The target was a BLUF domain-containing protein from Sneathiella, possibly represented here by a single domain.

Target sequence: MHYLVYVSSARHLMDEEELLAILETSRSSNTNDYITGMLLYKDGSFMQVLEGEESTIERTYARIAKDRRHEGLILLRKGKTEKRYFPGWSMGFRSVNAEDLKNIPGFQNIKDGRFTDPAIVDNPHIAMTALKAFND

Starting binder, a nanobody (VHH): EVQLVESGGGLVQAGGSLRLSCAASGFTVSKAIVTWYRQAPGKEREWVAAIYVRGGTPYADSVKGRFTISRDNSKNTVYLQMNSLKPEDTAVYYCNVEILRRGLRLEQYWGQGTQVTVSS

The predicted pose of the binder on its target:
């Protein structure tokens, strides 16, 4: 079992219909490949974890990197895991704001309020903490 | 107020058919992701099928070709047609709804469940 975590910038601030389309596309692709995880959106930025078979999540990440709805992808971490931490049948989703993150270590010091902030990029464990905090 | 009422469960012999309904009120079902889950006694809840706002209908491998999910917008209802039923399909079936609200919040609602029992 493997996982992969990345952050990226949306090309513009997303509305409800755009985010729903992204979520449904992600779930359709991930269900067929037995990929689970969590997608977070905040102020024009994305953070996502993918869990699944190594070659499958690498192919999925390559497709994600080509998606025109975002840019500036930064791979924060990848590795082995003993089990799925996001065990739903599909990708979880949360749109979050500063209030939702105020008690998560490391997020209080983020200047631009986005997941692509250097404070997160240079400290990937902060991303892992946030993703796990929103796991239902 | 969002409400979900599942119905259509019951006792059926193996090989038989049932149609489950998830009748919704308080929101428009065509604007939500609707998912059927099931849970057998002593087992974890497993997903069965979903119908997306944009029309996609993924199925679990264990039910592909036997189950069909559909939506009737005039009745604000999602159906699960279950054919060629097996004893392994015995479970409480739950309807789950995900609605993306203003402020980009994805809200989740569950029905109370309907029992399906398949005898051999």

Residues are numbered sequentially along each chain, not by an antibody scheme. The site combined a helical stretch from E16 to N32 with strand residues Y41, F93 and S95 and loop residues including D15, Y34 and W89. It offered both nonpolar surface, such as L19, L20 and L23, and charges, such as E16, E24 and R27.

The starting binder met the helical stretch with all three CDRs, reached the strands with CDR3, and rested framework residues Y37 and W47 on target W89. Every structure and change in binding described here was predicted, not measured.

## Design 1: L100K+L104Y

Predicted affinity for the target after L100K+L104Y was far below that of the starting design. In CDR3, L100 had lain against target E16 and L20, and L104 against E16, L19 and Y41. No reliable binding arrangement emerged. A charge and a bulkier polar ring may have suited this partly nonpolar patch poorly, though their effects were not separated.

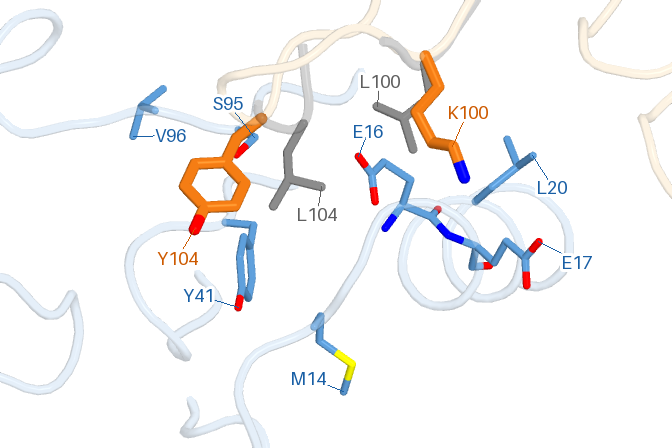
L100K+L104Y overlaid on the earlier pose, with old side chains gray, new ones orange, and target residues, including E16, L20 and Y41, blue. The close-ups each come from a single predicted structure, whose polar contacts are dashed; the text counts only contacts that most of the models share.

## Design 2: V53A+Q108H

V53A+Q108H improved predicted affinity over the starting design, and both changes were kept. In CDR2, alanine gave up valine's contact with target L20 but preserved the backbone hydrogen bond to E24. Its neighbour R54 gained a salt bridge to target E24 and hydrogen bonds to T25 and the A21 backbone. CDR3 position 108 made no lasting contact before or after. The smaller residue may have let CDR2 settle closer, but neither change was tested alone.

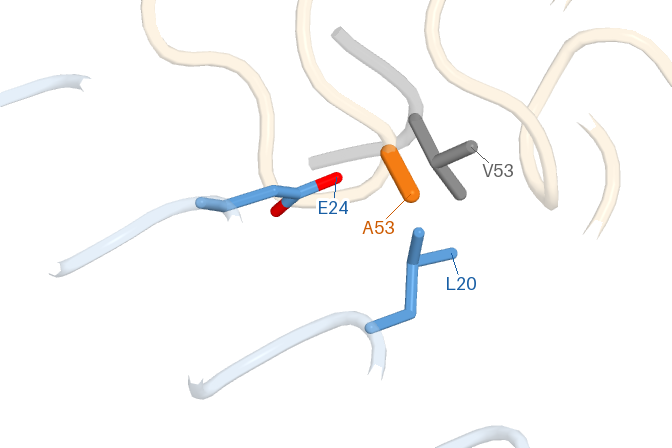
V53A beside target L20 and E24.

## Design 3: E98N

Owing to E98N, the modelled complex weakened greatly relative to the best design so far. E98 in CDR3 had formed a salt bridge with target R27, and the variant could not be placed with confidence. Asparagine is shorter and neutral, so polarity alone apparently could not replace glutamate's charge and reach.

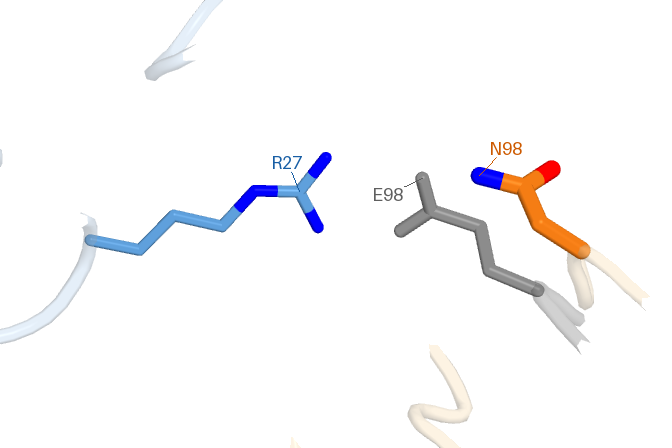
E98N overlaid on the earlier pose, with target R27.

## Design 4: Y52W+R101Y

As for Y52W+R101Y, predicted binding suffered badly. Y52 in CDR2 had rested on target E24 and S28 and hydrogen-bonded to the S28 backbone, while R101 in CDR3 only grazed E16. The new contacts were uncertain. Tryptophan is larger and lacks tyrosine's hydroxyl, which could have spoiled the fit, but removing a positive charge near E16 may also have mattered.

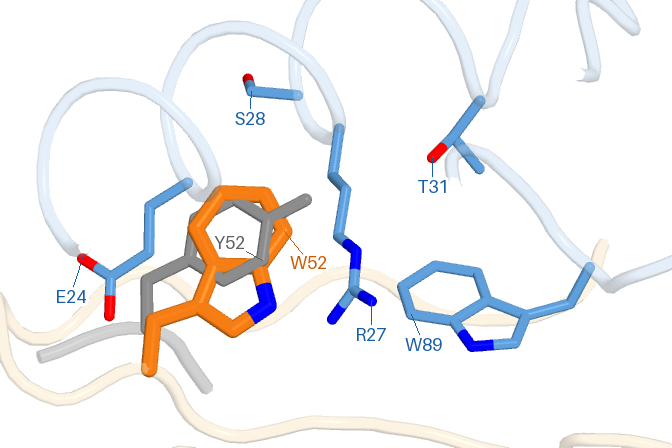
Y52W with target E24, R27, S28, T31 and W89.

## Design 5: E98L+L106V

The E98L+L106V mutant was expected to bind far less avidly than the best design so far. It removed the CDR3 charge paired with target R27 and shortened the side chain lying on target F93. No dependable pose remained. Losing the salt bridge was a plausible cause, leaving the cost of valine unknown.

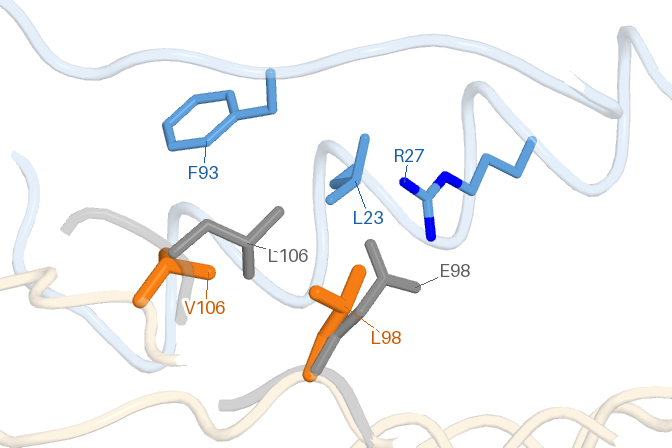
E98L+L106V overlaid on the earlier pose, with target L23, R27 and F93.

## Design 6: L100F+L104F

With L100F+L104F, the binder's predicted hold on the target was about unchanged, and the leucines stayed. F100 preserved leucine's contacts with target E16, L19, L20 and F93. F104 still met target D15 and E16 but lost L19, Y41 and S95. This patch seemed to tolerate a pair of larger nonpolar side chains without rewarding them.

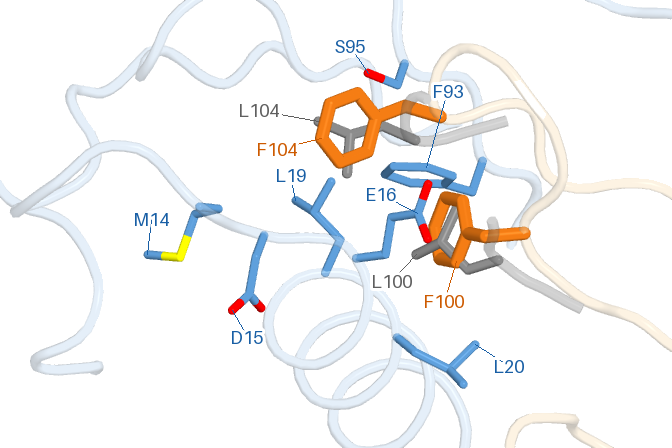
L100F+L104F with target D15, E16, L19, L20 and F93.

## Design 7: Y52T+A53S

Computed affinity after Y52T+A53S fell sharply. The CDR2 tyrosine had covered target E24 and S28, and A53 had made a backbone hydrogen bond to E24. The variant had no convincing placement. Threonine probably could not span the surface that the ring had covered, although a cost from serine could not be excluded.

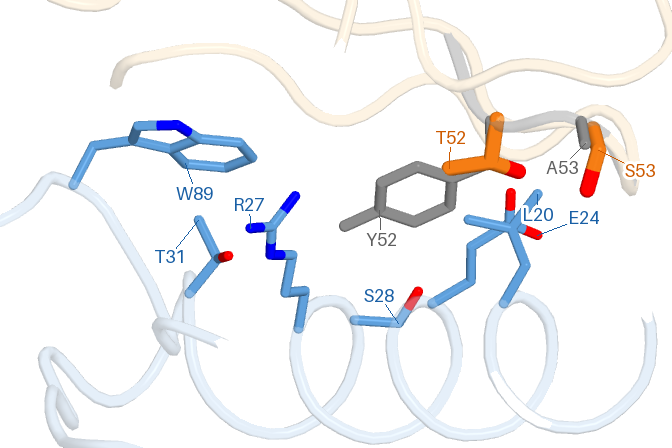
Y52T+A53S overlaid on the earlier pose, with target L20, E24, R27 and S28.

## Design 8: A32S+P58N

A32S+P58N raised predicted affinity over the best design so far, and both changes were carried forward. In CDR2, P58 had made no consistent contact, whereas asparagine hydrogen-bonded to target S28 and N32 and lay against S28 and T31. An amide plausibly suited this polar end of the helical stretch. Binder I33 also gained contact with target L23, and binder Y52 with R27. CDR1 position 32 formed no steady contact with either side chain, but an indirect contribution remained possible.

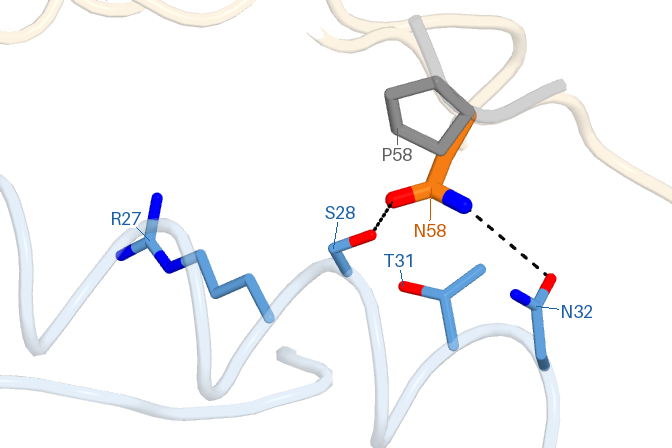
P58N with target R27, S28, T31 and N32.

## Design 9: R102Y+L104S

Owing to R102Y+L104S, the predicted complex became much weaker. In CDR3, R102 had only brushed target E16, while tyrosine lay against it and added a backbone hydrogen bond. However, L104 had covered target D15, E16, L19 and Y41, and serine merely skimmed S95. The lost packing probably outweighed any gain at position 102.

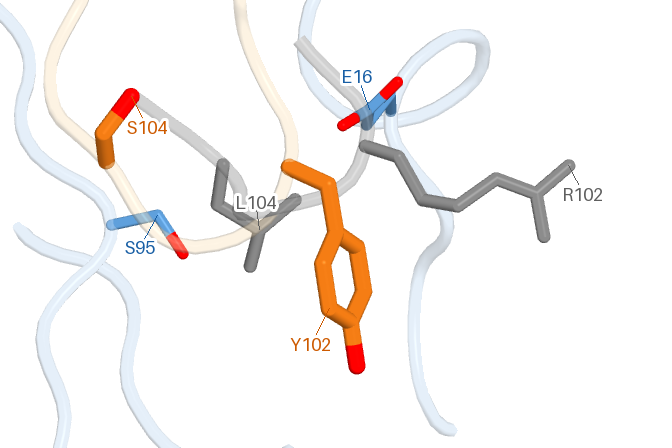
R102Y+L104S with target E16 and S95, the old binder overlaid on the new pose.

## Design 10: R54H+E98I

In the case of R54H+E98I, modelled binding suffered heavily. Binder R54 had touched target A21 and made a backbone hydrogen bond to E24, while E98 had paired with R27. No trustworthy pose was found. Isoleucine cannot form that salt bridge, which could explain the result without revealing histidine's effect.

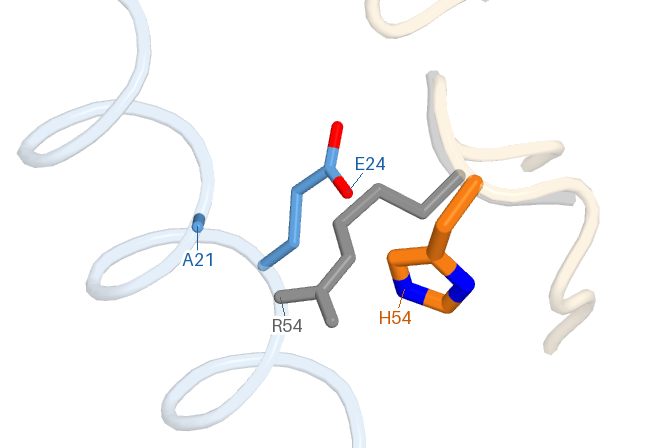
R54H overlaid on the earlier pose, with target A21 and E24.

## Design 11: G103T

The G103T mutant was predicted to bind more avidly than the best design so far, and replaced it. Neither glycine nor threonine at this CDR3 position steadily touched the target. Next door, however, R102 gained packing and a salt bridge with target E16, while framework Y37 lost contact with target W89. Threonine restricts the backbone more than glycine does, and may have helped orient the arginine.

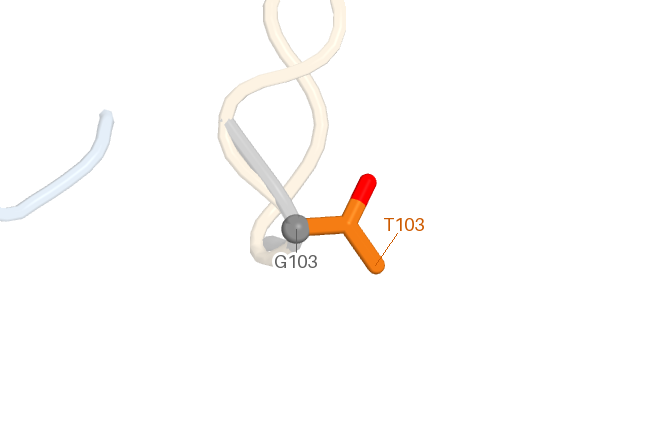
G103T, with no target residue close enough to be drawn.

## Design 12: I33V+H108N

With I33V+H108N, the binder's computed hold loosened greatly. I33 in CDR1 had nestled against target L20, L23 and E24, and H108 in CDR3 had by now come to rest on target W89. The variant's placement was unreliable. Both replacements were smaller, so thinner packing at either spot could have been responsible.

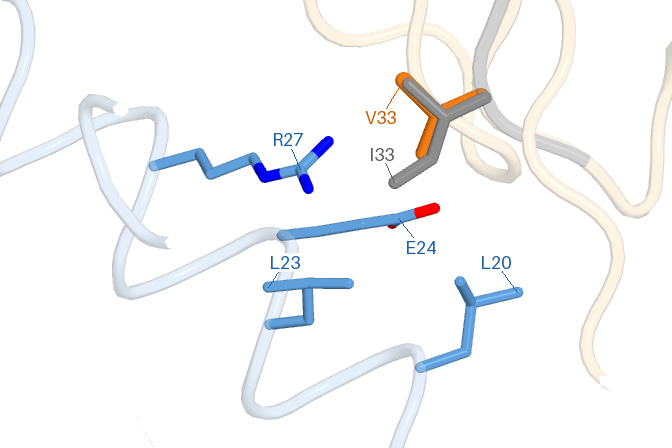
I33V overlaid on the earlier pose, with target L20, L23, E24 and R27.

## Design 13: L104Y

Predicted affinity after L104Y alone was greatly reduced. Tyrosine kept contact with target D15, E16 and L19 but exchanged Y41 for S95. Binder T35 and Y37 gained contact with target W89, and binder R105 approached the like-charged target R94.

These contacts did not fully explain the drop, since design 6 had also lost Y41 with little net effect. The hydroxyl may have been hard to accommodate, though that earlier phenylalanine came with a second change.

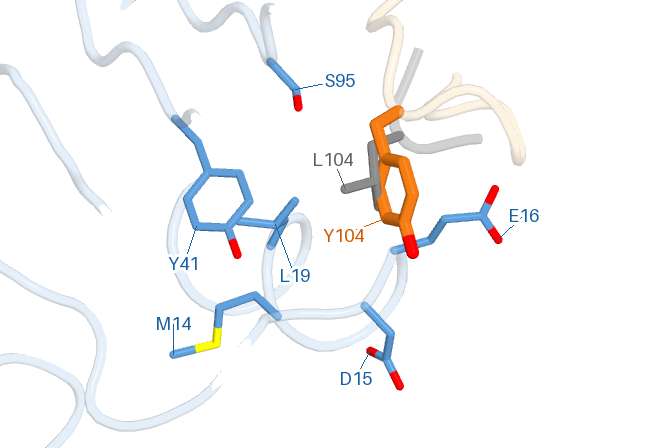
L104Y with target D15, E16, L19, Y41 and S95.

## Design 14: Y52D

Y52D left predicted affinity far below that of the best design so far. The CDR2 ring had stretched across target E24, R27 and S28, and aspartate yielded no well-defined complex. It removed a broad packing surface and put a negative charge near E24, both likely liabilities.

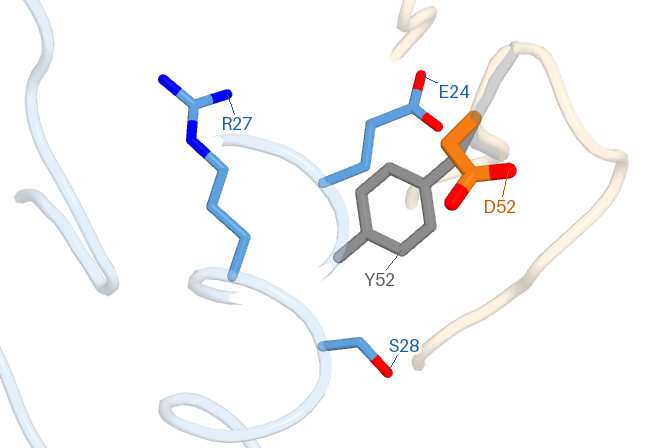
Y52D overlaid on the earlier pose, with target E24, R27 and S28.

## Design 15: E98K+L100K

Owing to E98K+L100K, the modelled complex weakened severely. Binder E98 had paired with target R27, and L100 had sat among E16, L19, L20 and F93. The new contacts could not be established. In the old pose, one lysine would have faced a like charge and the other a mostly nonpolar patch, so either could have hurt.

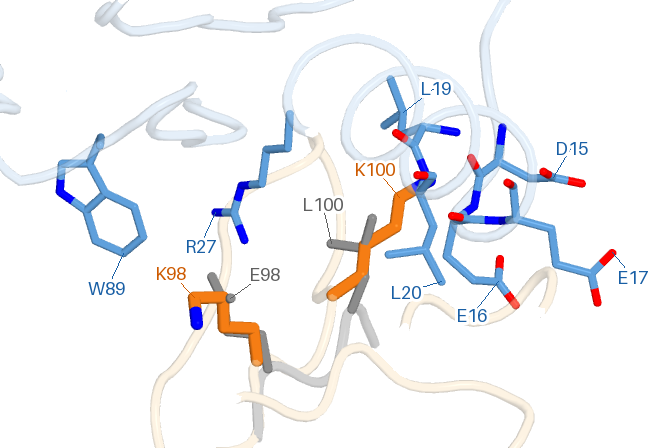
E98K+L100K overlaid on the earlier pose, with target E16, L19, L20 and R27.

## Design 16: E98L

As for E98L alone, predicted binding suffered greatly. Leucine could not maintain the salt bridge to target R27, and no credible pose emerged. The change was therefore damaging even without the L106V that accompanied it in design 5. Together with E98N, this suggested that the position needed a negative charge.

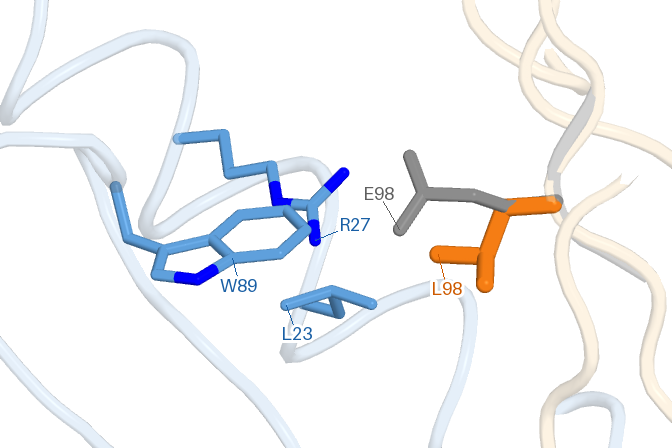
E98L overlaid on the earlier pose, with target L23, R27 and W89.

## Design 17: L100Q

The L100Q mutant was expected to bind much less avidly than the best design so far. Leucine's contacts with target E16, L19, L20 and F93 disappeared as the binder adopted a different pose. Glutamine instead lay against target R27 and hydrogen-bonded to its backbone, T31 and S90. These polar contacts apparently could not replace a nonpolar anchor.

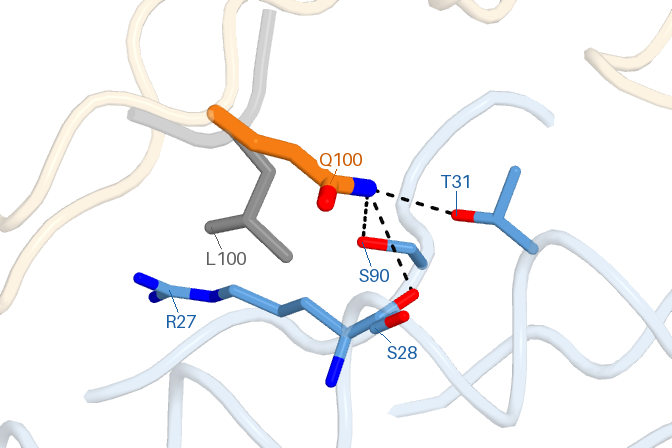
L100Q with target R27, S28, T31 and S90, the old binder overlaid on the new pose.

## Design 18: R54K

With R54K, the binder's predicted hold was essentially unchanged, and arginine was retained. R54 had touched target A21 and formed both a backbone hydrogen bond and a salt bridge with E24, whereas lysine only grazed those residues. Elsewhere, binder R105 gained a salt bridge to target D100 while nearing the like-charged R94. Either the new pairing compensated or arginine's contacts had contributed little.

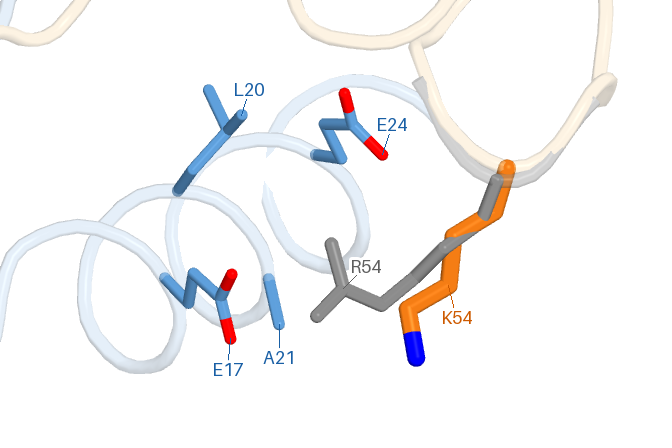
R54K with target E17, L20, A21 and E24.

## The resulting binder

The best design overall was design 11, carrying A32S+V53A+P58N+G103T+Q108H. It was predicted to bind far better than the starting design, with a confidently modelled interface.

Its sequence: EVQLVESGGGLVQAGGSLRLSCAASGFTVSKSIVTWYRQAPGKEREWVAAIYARGGTNYADSVKGRFTISRDNSKNTVYLQMNSLKPEDTAVYYCNVEILRRTLRLEHYWGQGTQVTVSS

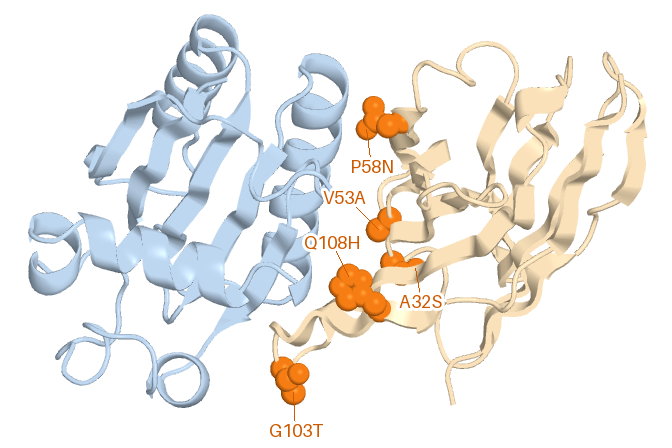
The whole final complex, with the target pale blue, the binder pale orange, and side chains that differ from the start as orange spheres.

The predictions favored a glutamate at binder position 98 facing target R27, and sizeable nonpolar side chains at 100 and 104 over target L19, L20, Y41 and F93. Leucine served at both, and paired phenylalanines did about as well. They also favored tyrosine at 52 across target E24, R27 and S28. Binder I33, L106 and H108 added packing on the helical stretch, F93 and W89 respectively, though their individual importance was not isolated.

Around that core, the favored designs had a small residue at 53, asparagine at 58 and threonine at 103, beside the R102 that paired with target E16. Only the threonine's benefit was shown alone, and N58 retained just its packing on target T31 in the final model. Position 54 accepted arginine or lysine.

The predictions argued against neutralizing or reversing the charge at 98, placing polar side chains at 100 or 104, and replacing the tyrosine at 52. They also disfavored shrinking 33 and 108 together.